# Mutating a minibinder against an ABM domain-containing protein

The target is an ABM domain-containing protein.

Target sequence: MTINVVATIPLDPARAAEAGPALAELAAASAEDEGCLRYDVYPSASVPGTYVTIEEWRAQEDLDAHMSQPHVAKAFEVAGPLLAGEVVIHVLGAL

Starting binder sequence: SEEEALKAAIEMLELKGISDYTEYFDPFEYGNYYLFYFLYDGRLYIFFFNKETKELKFFKIAIIR

This is the structural model for those sequences.
């Protein structure tokens, strides 16, 4: 059974657009990670400055391996200084 | 060095009163940084140690299952 994930990345609304290219690069690189079935990043239409990921992984170990990839480190290097709150990763269950 | 960087990260956790952490992933290099991952109380702490400046910063990720 695949793993569905949603993450929220709350950035300073005044500067959030600066992170857009880095987050697009994160999505493109993450989509190529072993076991990644979906990795999309969107700005929230409702919460200024917040980006939301929509992800699907083959198994938990693939998600774990993804977290230590260089493209994830790069995303934190670029977007991390702009954080206005905590990054939250929801690992979703089945209904 | 990686050992120097790890010691700095551990000292910062201890200064914050965090002693029940688990080292989560093997440390690795990214650009001018050593990266360390610690799990504590449902949060993943990612430390970036700058090899040039010796400055240490971290980010927290809440993981909700």
């Amino acid at each position: 059974m695949t793993i569905n994930v949603v993450a929220t990345i709350p950035l300073d609304p005044a500067r959030a657009a600066e992170a857009g290219p880095a987050l697009a690069e994160l999505a493109a690189a993450s989509a190529e990670d072993e076991g990644c079935l979906r990795y999309d990043v969107y700005p929230s239409a409702s919460v200024p400055g917040t980006y939301v990921t929509i992800e699907e992984w083959r198994a938990q170990e693939d998600l774990d391996a993804h977290m230590s990839q260089p493209h994830v480190a790069k995303a934190f290097e670029v977007a991390g200084p702009l954080l206005a709150g905590e990054v939250v990763i929801h690992v979703l269950g089945a209904l | 060095s990686e050992e120097e960087a790890l010691k700095a990260a551990i000292e910062m956790l201890e200064l914050k009163g965090i002693s029940d952490y688990t080292e989560y992933f093997d440390p690795f290099e990214y650009g001018n940084y050593y990266l360390f991952y610690f799990l504590y109380d449902g949060r993943l702490y990612i430390f970036f140690f700058n090899k040039e400046t010796k400055e240490l910063k971290f980010f927290k990720i809440a993981i909700i299952r």

All structures and binding outcomes here are a computer model's predictions, not measurements.

## Tyrosine 37 to threonine, lysine 60 to tryptophan, isoleucine 61 to arginine

This mutant is predicted to bind far less tightly than the starting design, our first parent sequence. In the parent, Tyr37 on strand 2 hydrogen-bonds to the backbone of target Met67. On strand 4, Lys60 only grazes the target, while Ile61 rests against target Phe76, Val87 and Ile89. The mutant cannot be placed reliably. Burying a charge among those hydrophobic residues is a plausible cause, though the mutations are not separated.

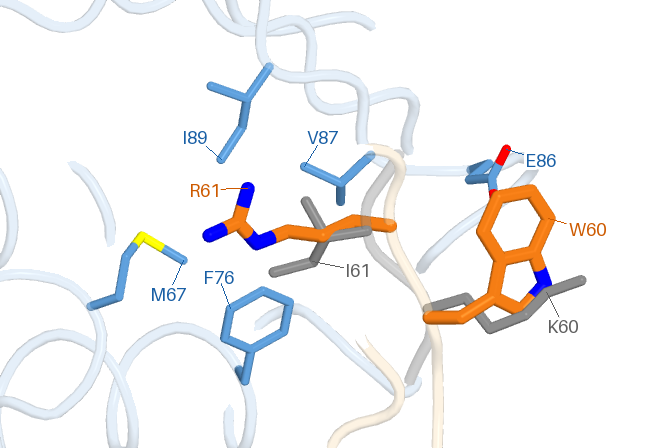
Isoleucine 61 to arginine and lysine 60 to tryptophan, overlaid on the parent's pose near target Phe76, Glu86, Val87 and Ile89, with old side chains gray, new ones orange and target residues blue. Only one of the repeated predictions is pictured each time, with dashes for its possible hydrogen bonds; the text goes by what most predictions agree on, which may be fewer bonds.

## Phenylalanine 25 to arginine, arginine 43 to asparagine, isoleucine 64 to phenylalanine

If we introduce these mutations, predicted binding holds about steady. Binder loop residue 25 trades packing against target Asp64 and Met67 for hydrogen bonds to Ser68. Binder residue 43, on strand 3, loses its salt bridge to target Glu86, while Phe64 on strand 4 reaches target His90. Gains and losses may cancel, and we keep the parent.

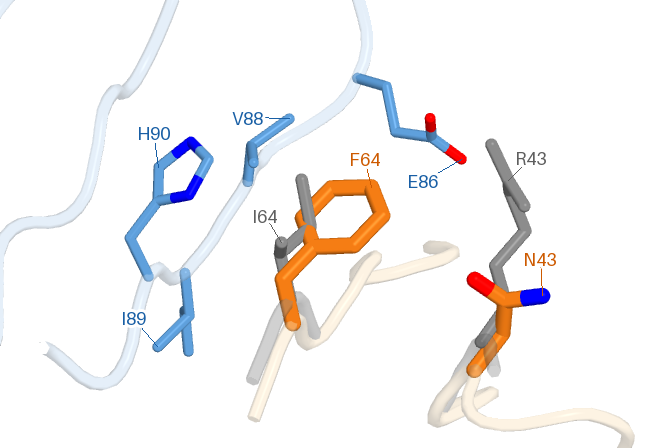
Isoleucine 64 to phenylalanine and arginine 43 to asparagine, with target Glu86, Val88 and His90.

## Tyrosine 30 to serine, tyrosine 37 to glutamate, alanine 62 to glutamate

These mutations greatly weaken predicted binding. The parent's Tyr30, on strand 1, lies along target helix residues Pro70, Ala73, Lys74 and Glu77, hydrogen-bonding to the last. Its Ala62, on strand 4, touches target Glu86 and Val88. No dependable complex emerges for the mutant, but losing two aromatic rings and bringing like charges together could both contribute.

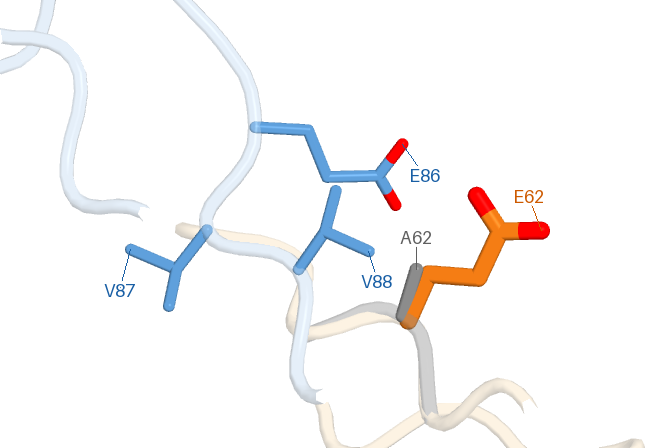
Alanine 62 to glutamate, with target Glu86, Val87 and Val88.

## Isoleucine 46 to methionine

The complex with this mutant is predicted to be far tighter than the parent's. At this strand 3 position, both side chains touch target Phe76, so the contacts alone do not explain the gain. Unbranched, flexible methionine may fit the ring better. This mutant becomes the parent sequence.

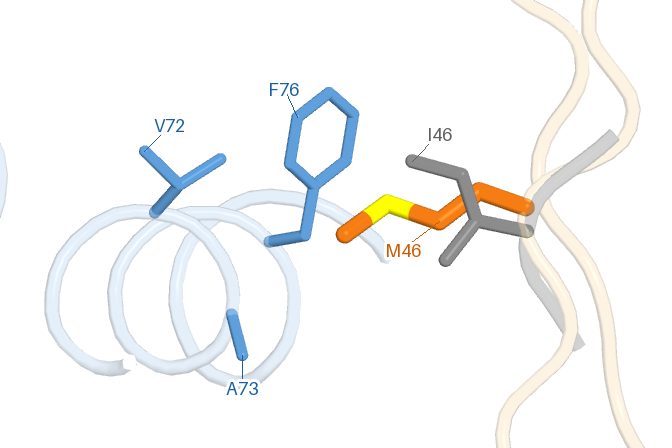
Isoleucine 46 to methionine, with target Val72, Ala73 and Phe76.

## Phenylalanine 25 to tyrosine, tyrosine 30 to leucine, tyrosine 37 to tryptophan

As far as predicted binding goes, this combination is highly detrimental. Binder Tyr25 gains a hydrogen bond to the backbone of target Asp64, but Leu30 loses target Pro70 and Glu77. Binder Trp37 still touches target Met67 without bonding to its backbone. Removing the two original tyrosines probably outweighs the new bond.

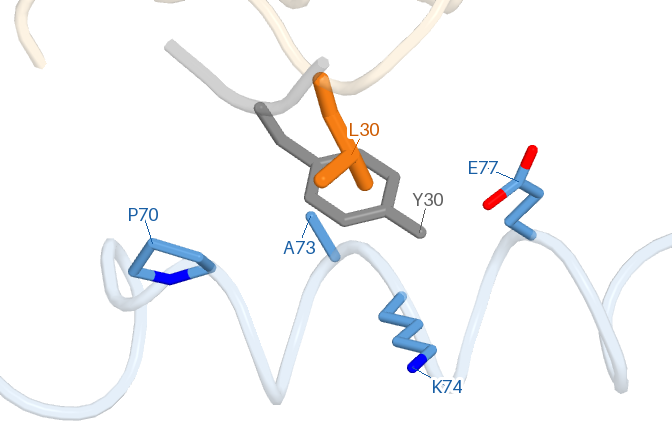
Tyrosine 30 to leucine, with target Pro70, Ala73, Lys74 and Glu77.

## Tyrosine 30 to methionine

Taken alone, this mutation is expected to leave binding far weaker than the parent's. Methionine still reaches target Ala73, Lys74 and Glu77, but misses Pro70 and has no hydroxyl to offer Glu77. Binder Tyr37 also loses hold of target Met67. Hydrophobicity alone seems insufficient at position 30.

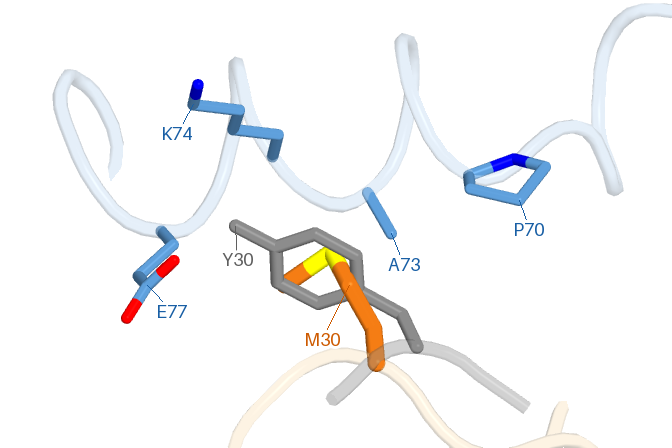
Tyrosine 30 to methionine, with target Pro70, Ala73, Lys74 and Glu77.

## Phenylalanine 28 to methionine

If we put methionine at this strand 1 position, we see looser predicted binding. Binder Phe28 covers target Ser68, Gln69 and Ala73, whereas methionine meets only Pro70. Binder Leu35 and Tyr37 also lose their target contacts, suggesting that the ring helps seat its neighbours.

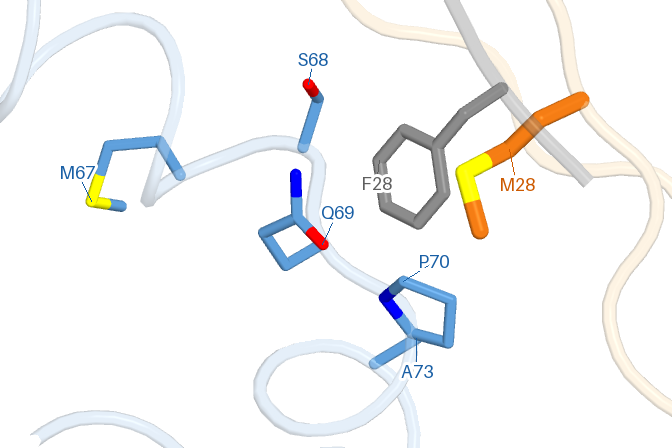
Phenylalanine 28 to methionine, with target Ser68, Gln69, Pro70 and Ala73.

## Tyrosine 37 to isoleucine, arginine 43 to histidine, methionine 46 to phenylalanine

Together these mutations weaken modelled binding. Binder Ile37 touches target Met67 but lacks tyrosine's hydrogen bond. Binder His43 replaces the salt bridge to target Glu86 with a hydrogen bond, and Phe46 still meets target Phe76. Each keeps its partner, and we cannot assign the loss to any one.

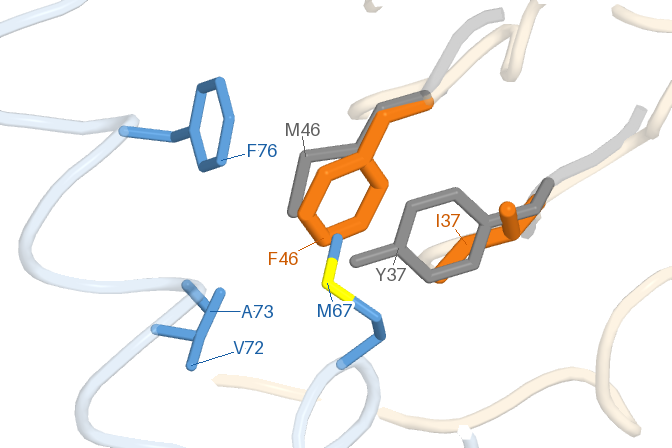
Methionine 46 to phenylalanine and tyrosine 37 to isoleucine, with target Met67 and Phe76.

## Methionine 46 to valine

The complex with the valine mutant is computed to be far looser than the parent's. Valine still touches target Phe76, though binder Tyr37 stops packing against target Met67. Like isoleucine, valine branches next to the backbone, and it may lack the reach and flexibility for a close fit.

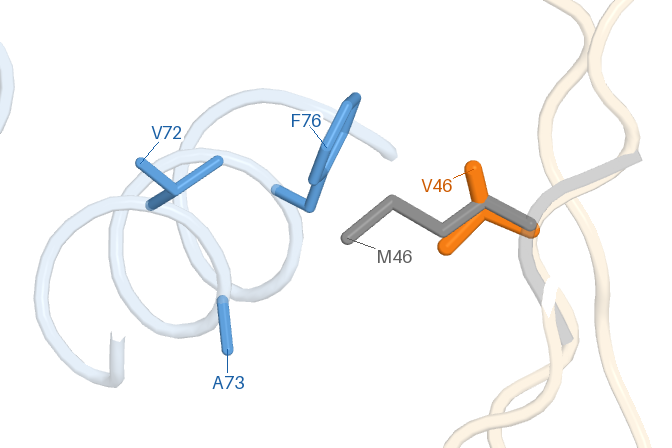
Methionine 46 to valine, with target Val72, Ala73 and Phe76.

## Phenylalanine 28 to tryptophan, alanine 62 to glutamate, arginine 65 to alanine

For predicted binding, this set is detrimental. Binder Trp28 hydrogen-bonds to the backbone of target Ser68 but gives up Gln69 and Ala73. Binder Glu62 puts negative charge beside target Glu86, and the terminal Ala65 loses arginine's hydrogen bond to target Gln60. A new salt bridge from binder Lys60 to target Glu86 apparently does not compensate.

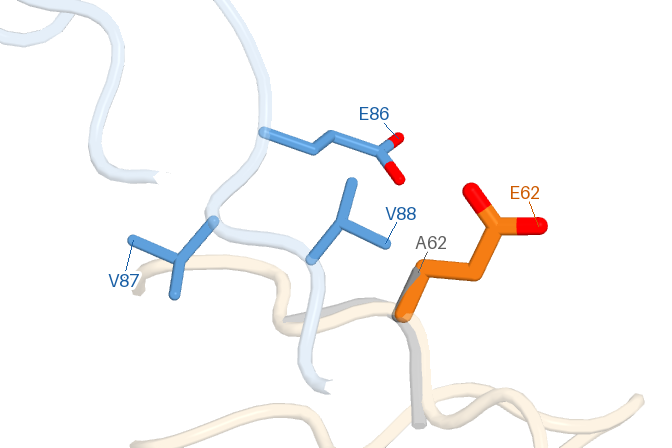
Alanine 62 to glutamate, with target Glu86, Val87 and Val88.

## Tyrosine 37 to histidine, phenylalanine 59 to tyrosine, isoleucine 64 to valine

This mutant is expected to bind far less tightly than the parent sequence. Binder His37 scarcely reaches target Met67, losing the hydrogen bond, and the smaller Val64 loses target Val88. Binder Tyr59, on strand 4, keeps phenylalanine's contacts with target Phe76 and Gly80, so the two shortened side chains are the likelier causes.

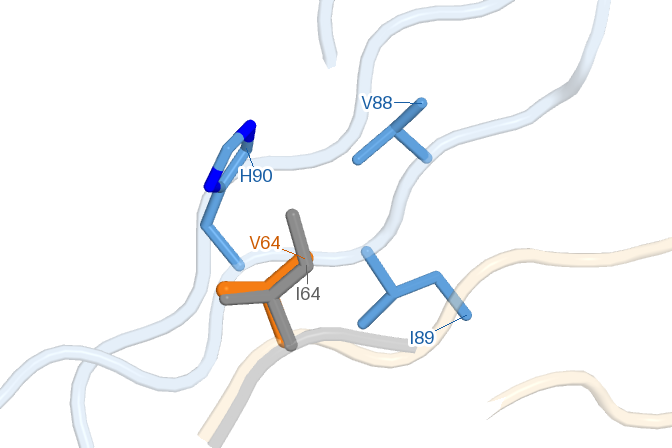
Isoleucine 64 to valine, with target Val88, Ile89 and His90.

## Isoleucine 64 to threonine

If we introduce threonine here, modelled binding stays about level. It exchanges packing against target Val88 for a hydrogen bond to His90, while the backbone bonds to target Ile89 and Val91 persist. The position seems to tolerate a polar side chain, but the parent stays unchanged.

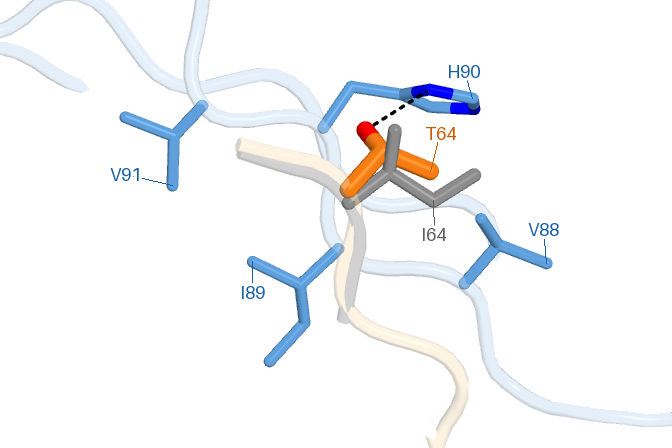
Isoleucine 64 to threonine, with target Val88, Ile89, His90 and Val91.

## Phenylalanine 48 to valine

This mutation sharply weakens predicted binding. Binder Phe48, on strand 3, sits against target Ala73 and Phe76. The mutant's placement is too uncertain to interpret, but the much smaller valine would plausibly leave a gap in this hydrophobic patch.

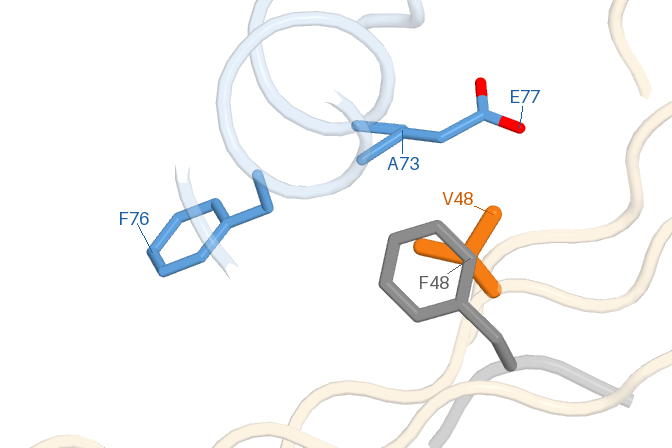
Phenylalanine 48 to valine, with target Ala73, Phe76 and Glu77.

## Aspartate 26 to histidine

The complex with this mutant is predicted to be looser than the parent's. Binder Asp26, in a loop, makes a backbone hydrogen bond to target Ser68, whereas histidine makes no lasting contact. Aspartate may help hold the loop in a shape that permits the bond.

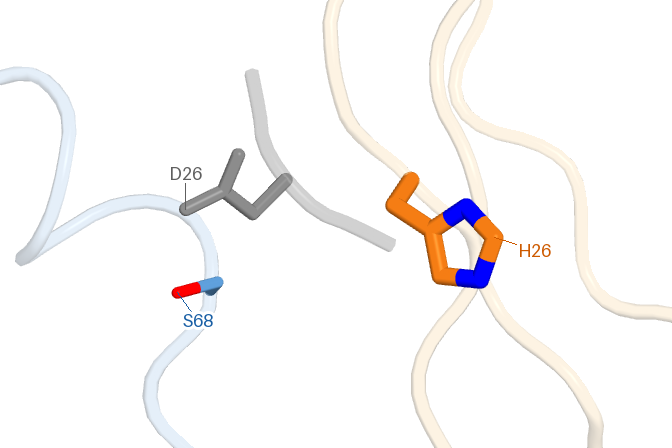
Aspartate 26 to histidine, with target Ser68.

## Glutamate 29 to tryptophan

As far as computed binding goes, this mutation is strongly detrimental. Binder Glu29, on strand 1, only brushes target Pro70, and tryptophan finds no stable partner. The contacts do not explain so large a loss.

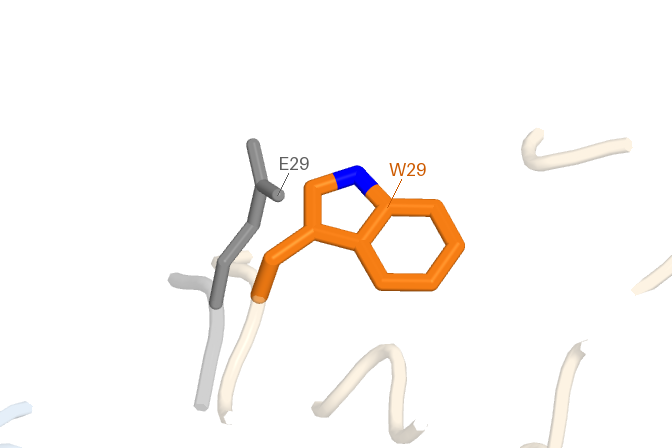
Glutamate 29 to tryptophan, with no target residue near enough to draw.

## Phenylalanine 28 to histidine

On its own, histidine at position 28 is expected to loosen binding. It hydrogen-bonds to the backbone of target Ser68 but loses phenylalanine's contacts with Gln69 and Ala73. As with methionine here, binder Leu35 and Tyr37 disengage. An added hydrogen bond seems a poor exchange for a well-fitting nonpolar ring.

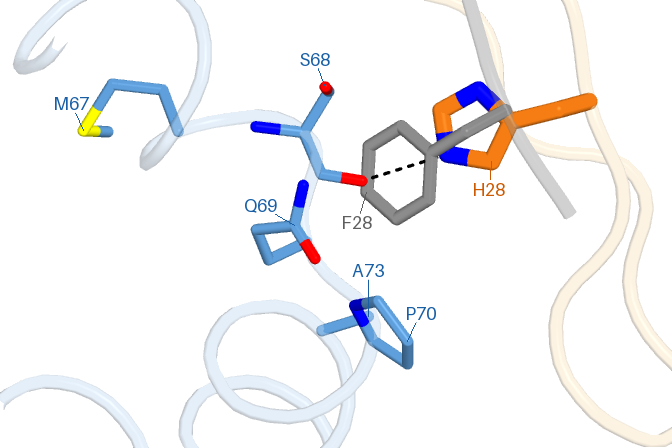
Phenylalanine 28 to histidine, with target Ser68, Gln69 and Ala73.

## Phenylalanine 25 to tyrosine, alanine 62 to lysine, isoleucine 64 to glutamate

If we introduce these three mutations, we see tighter predicted binding. Binder Tyr25 keeps the packing against target Asp64 and Met67. Binder Lys62 keeps alanine's contacts and puts positive charge near target Glu86, which may help although no salt bridge appears. Binder Glu64 retains target Val88 and adds packing and a hydrogen bond with His90. None can be credited alone, and all three are carried forward.

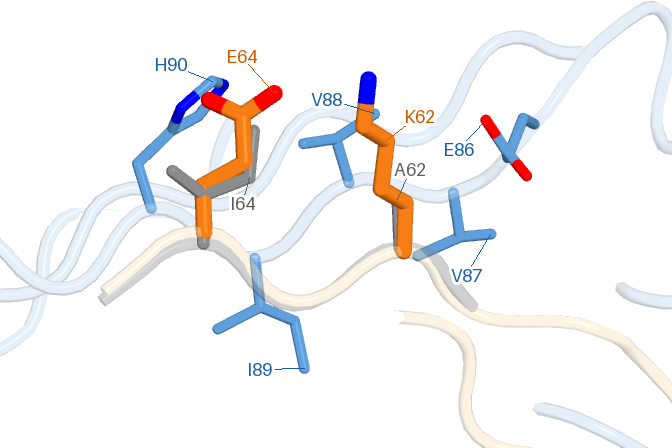
Alanine 62 to lysine and isoleucine 64 to glutamate, with target Glu86, Val88 and His90.

## What this target wants from a binder

The best design combines Met46 with Tyr25, Lys62 and Glu64, and is predicted to bind far more tightly than the start.

Final sequence: SEEEALKAAIEMLELKGISDYTEYYDPFEYGNYYLFYFLYDGRLYMFFFNKETKELKFFKIKIER

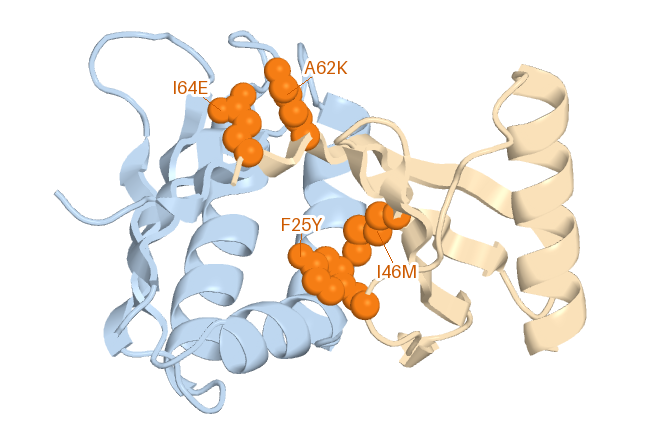
The final complex, with the target pale blue, the binder pale orange and side chains that differ from the start as orange spheres.

The predictions favor a hydrophobic cluster around target Phe76, built from binder Met46, Phe48, Phe59 and Ile61. Single mutations give the clearest support to flexible methionine at 46 and a large ring at 48. Along target Met67 to Glu77, the favored binder residues are Asp26, Phe28 and hydrogen-bonding tyrosines at 30 and 37, although Tyr37 is only ever changed in combination.

Binder positions 62 and 64 pair through their backbones with target Val87, Ile89 and Val91, and their side chains appear more adaptable. Lysine near target Glu86 and a hydrogen-bonding partner for target His90 both seem suitable.

The predictions argue against valine at binder positions 46 and 48, replacing the rings at 28, 30 and 37, histidine at 26 and tryptophan at 29. More tentatively, they disfavor arginine at 61 and a negative charge at 62.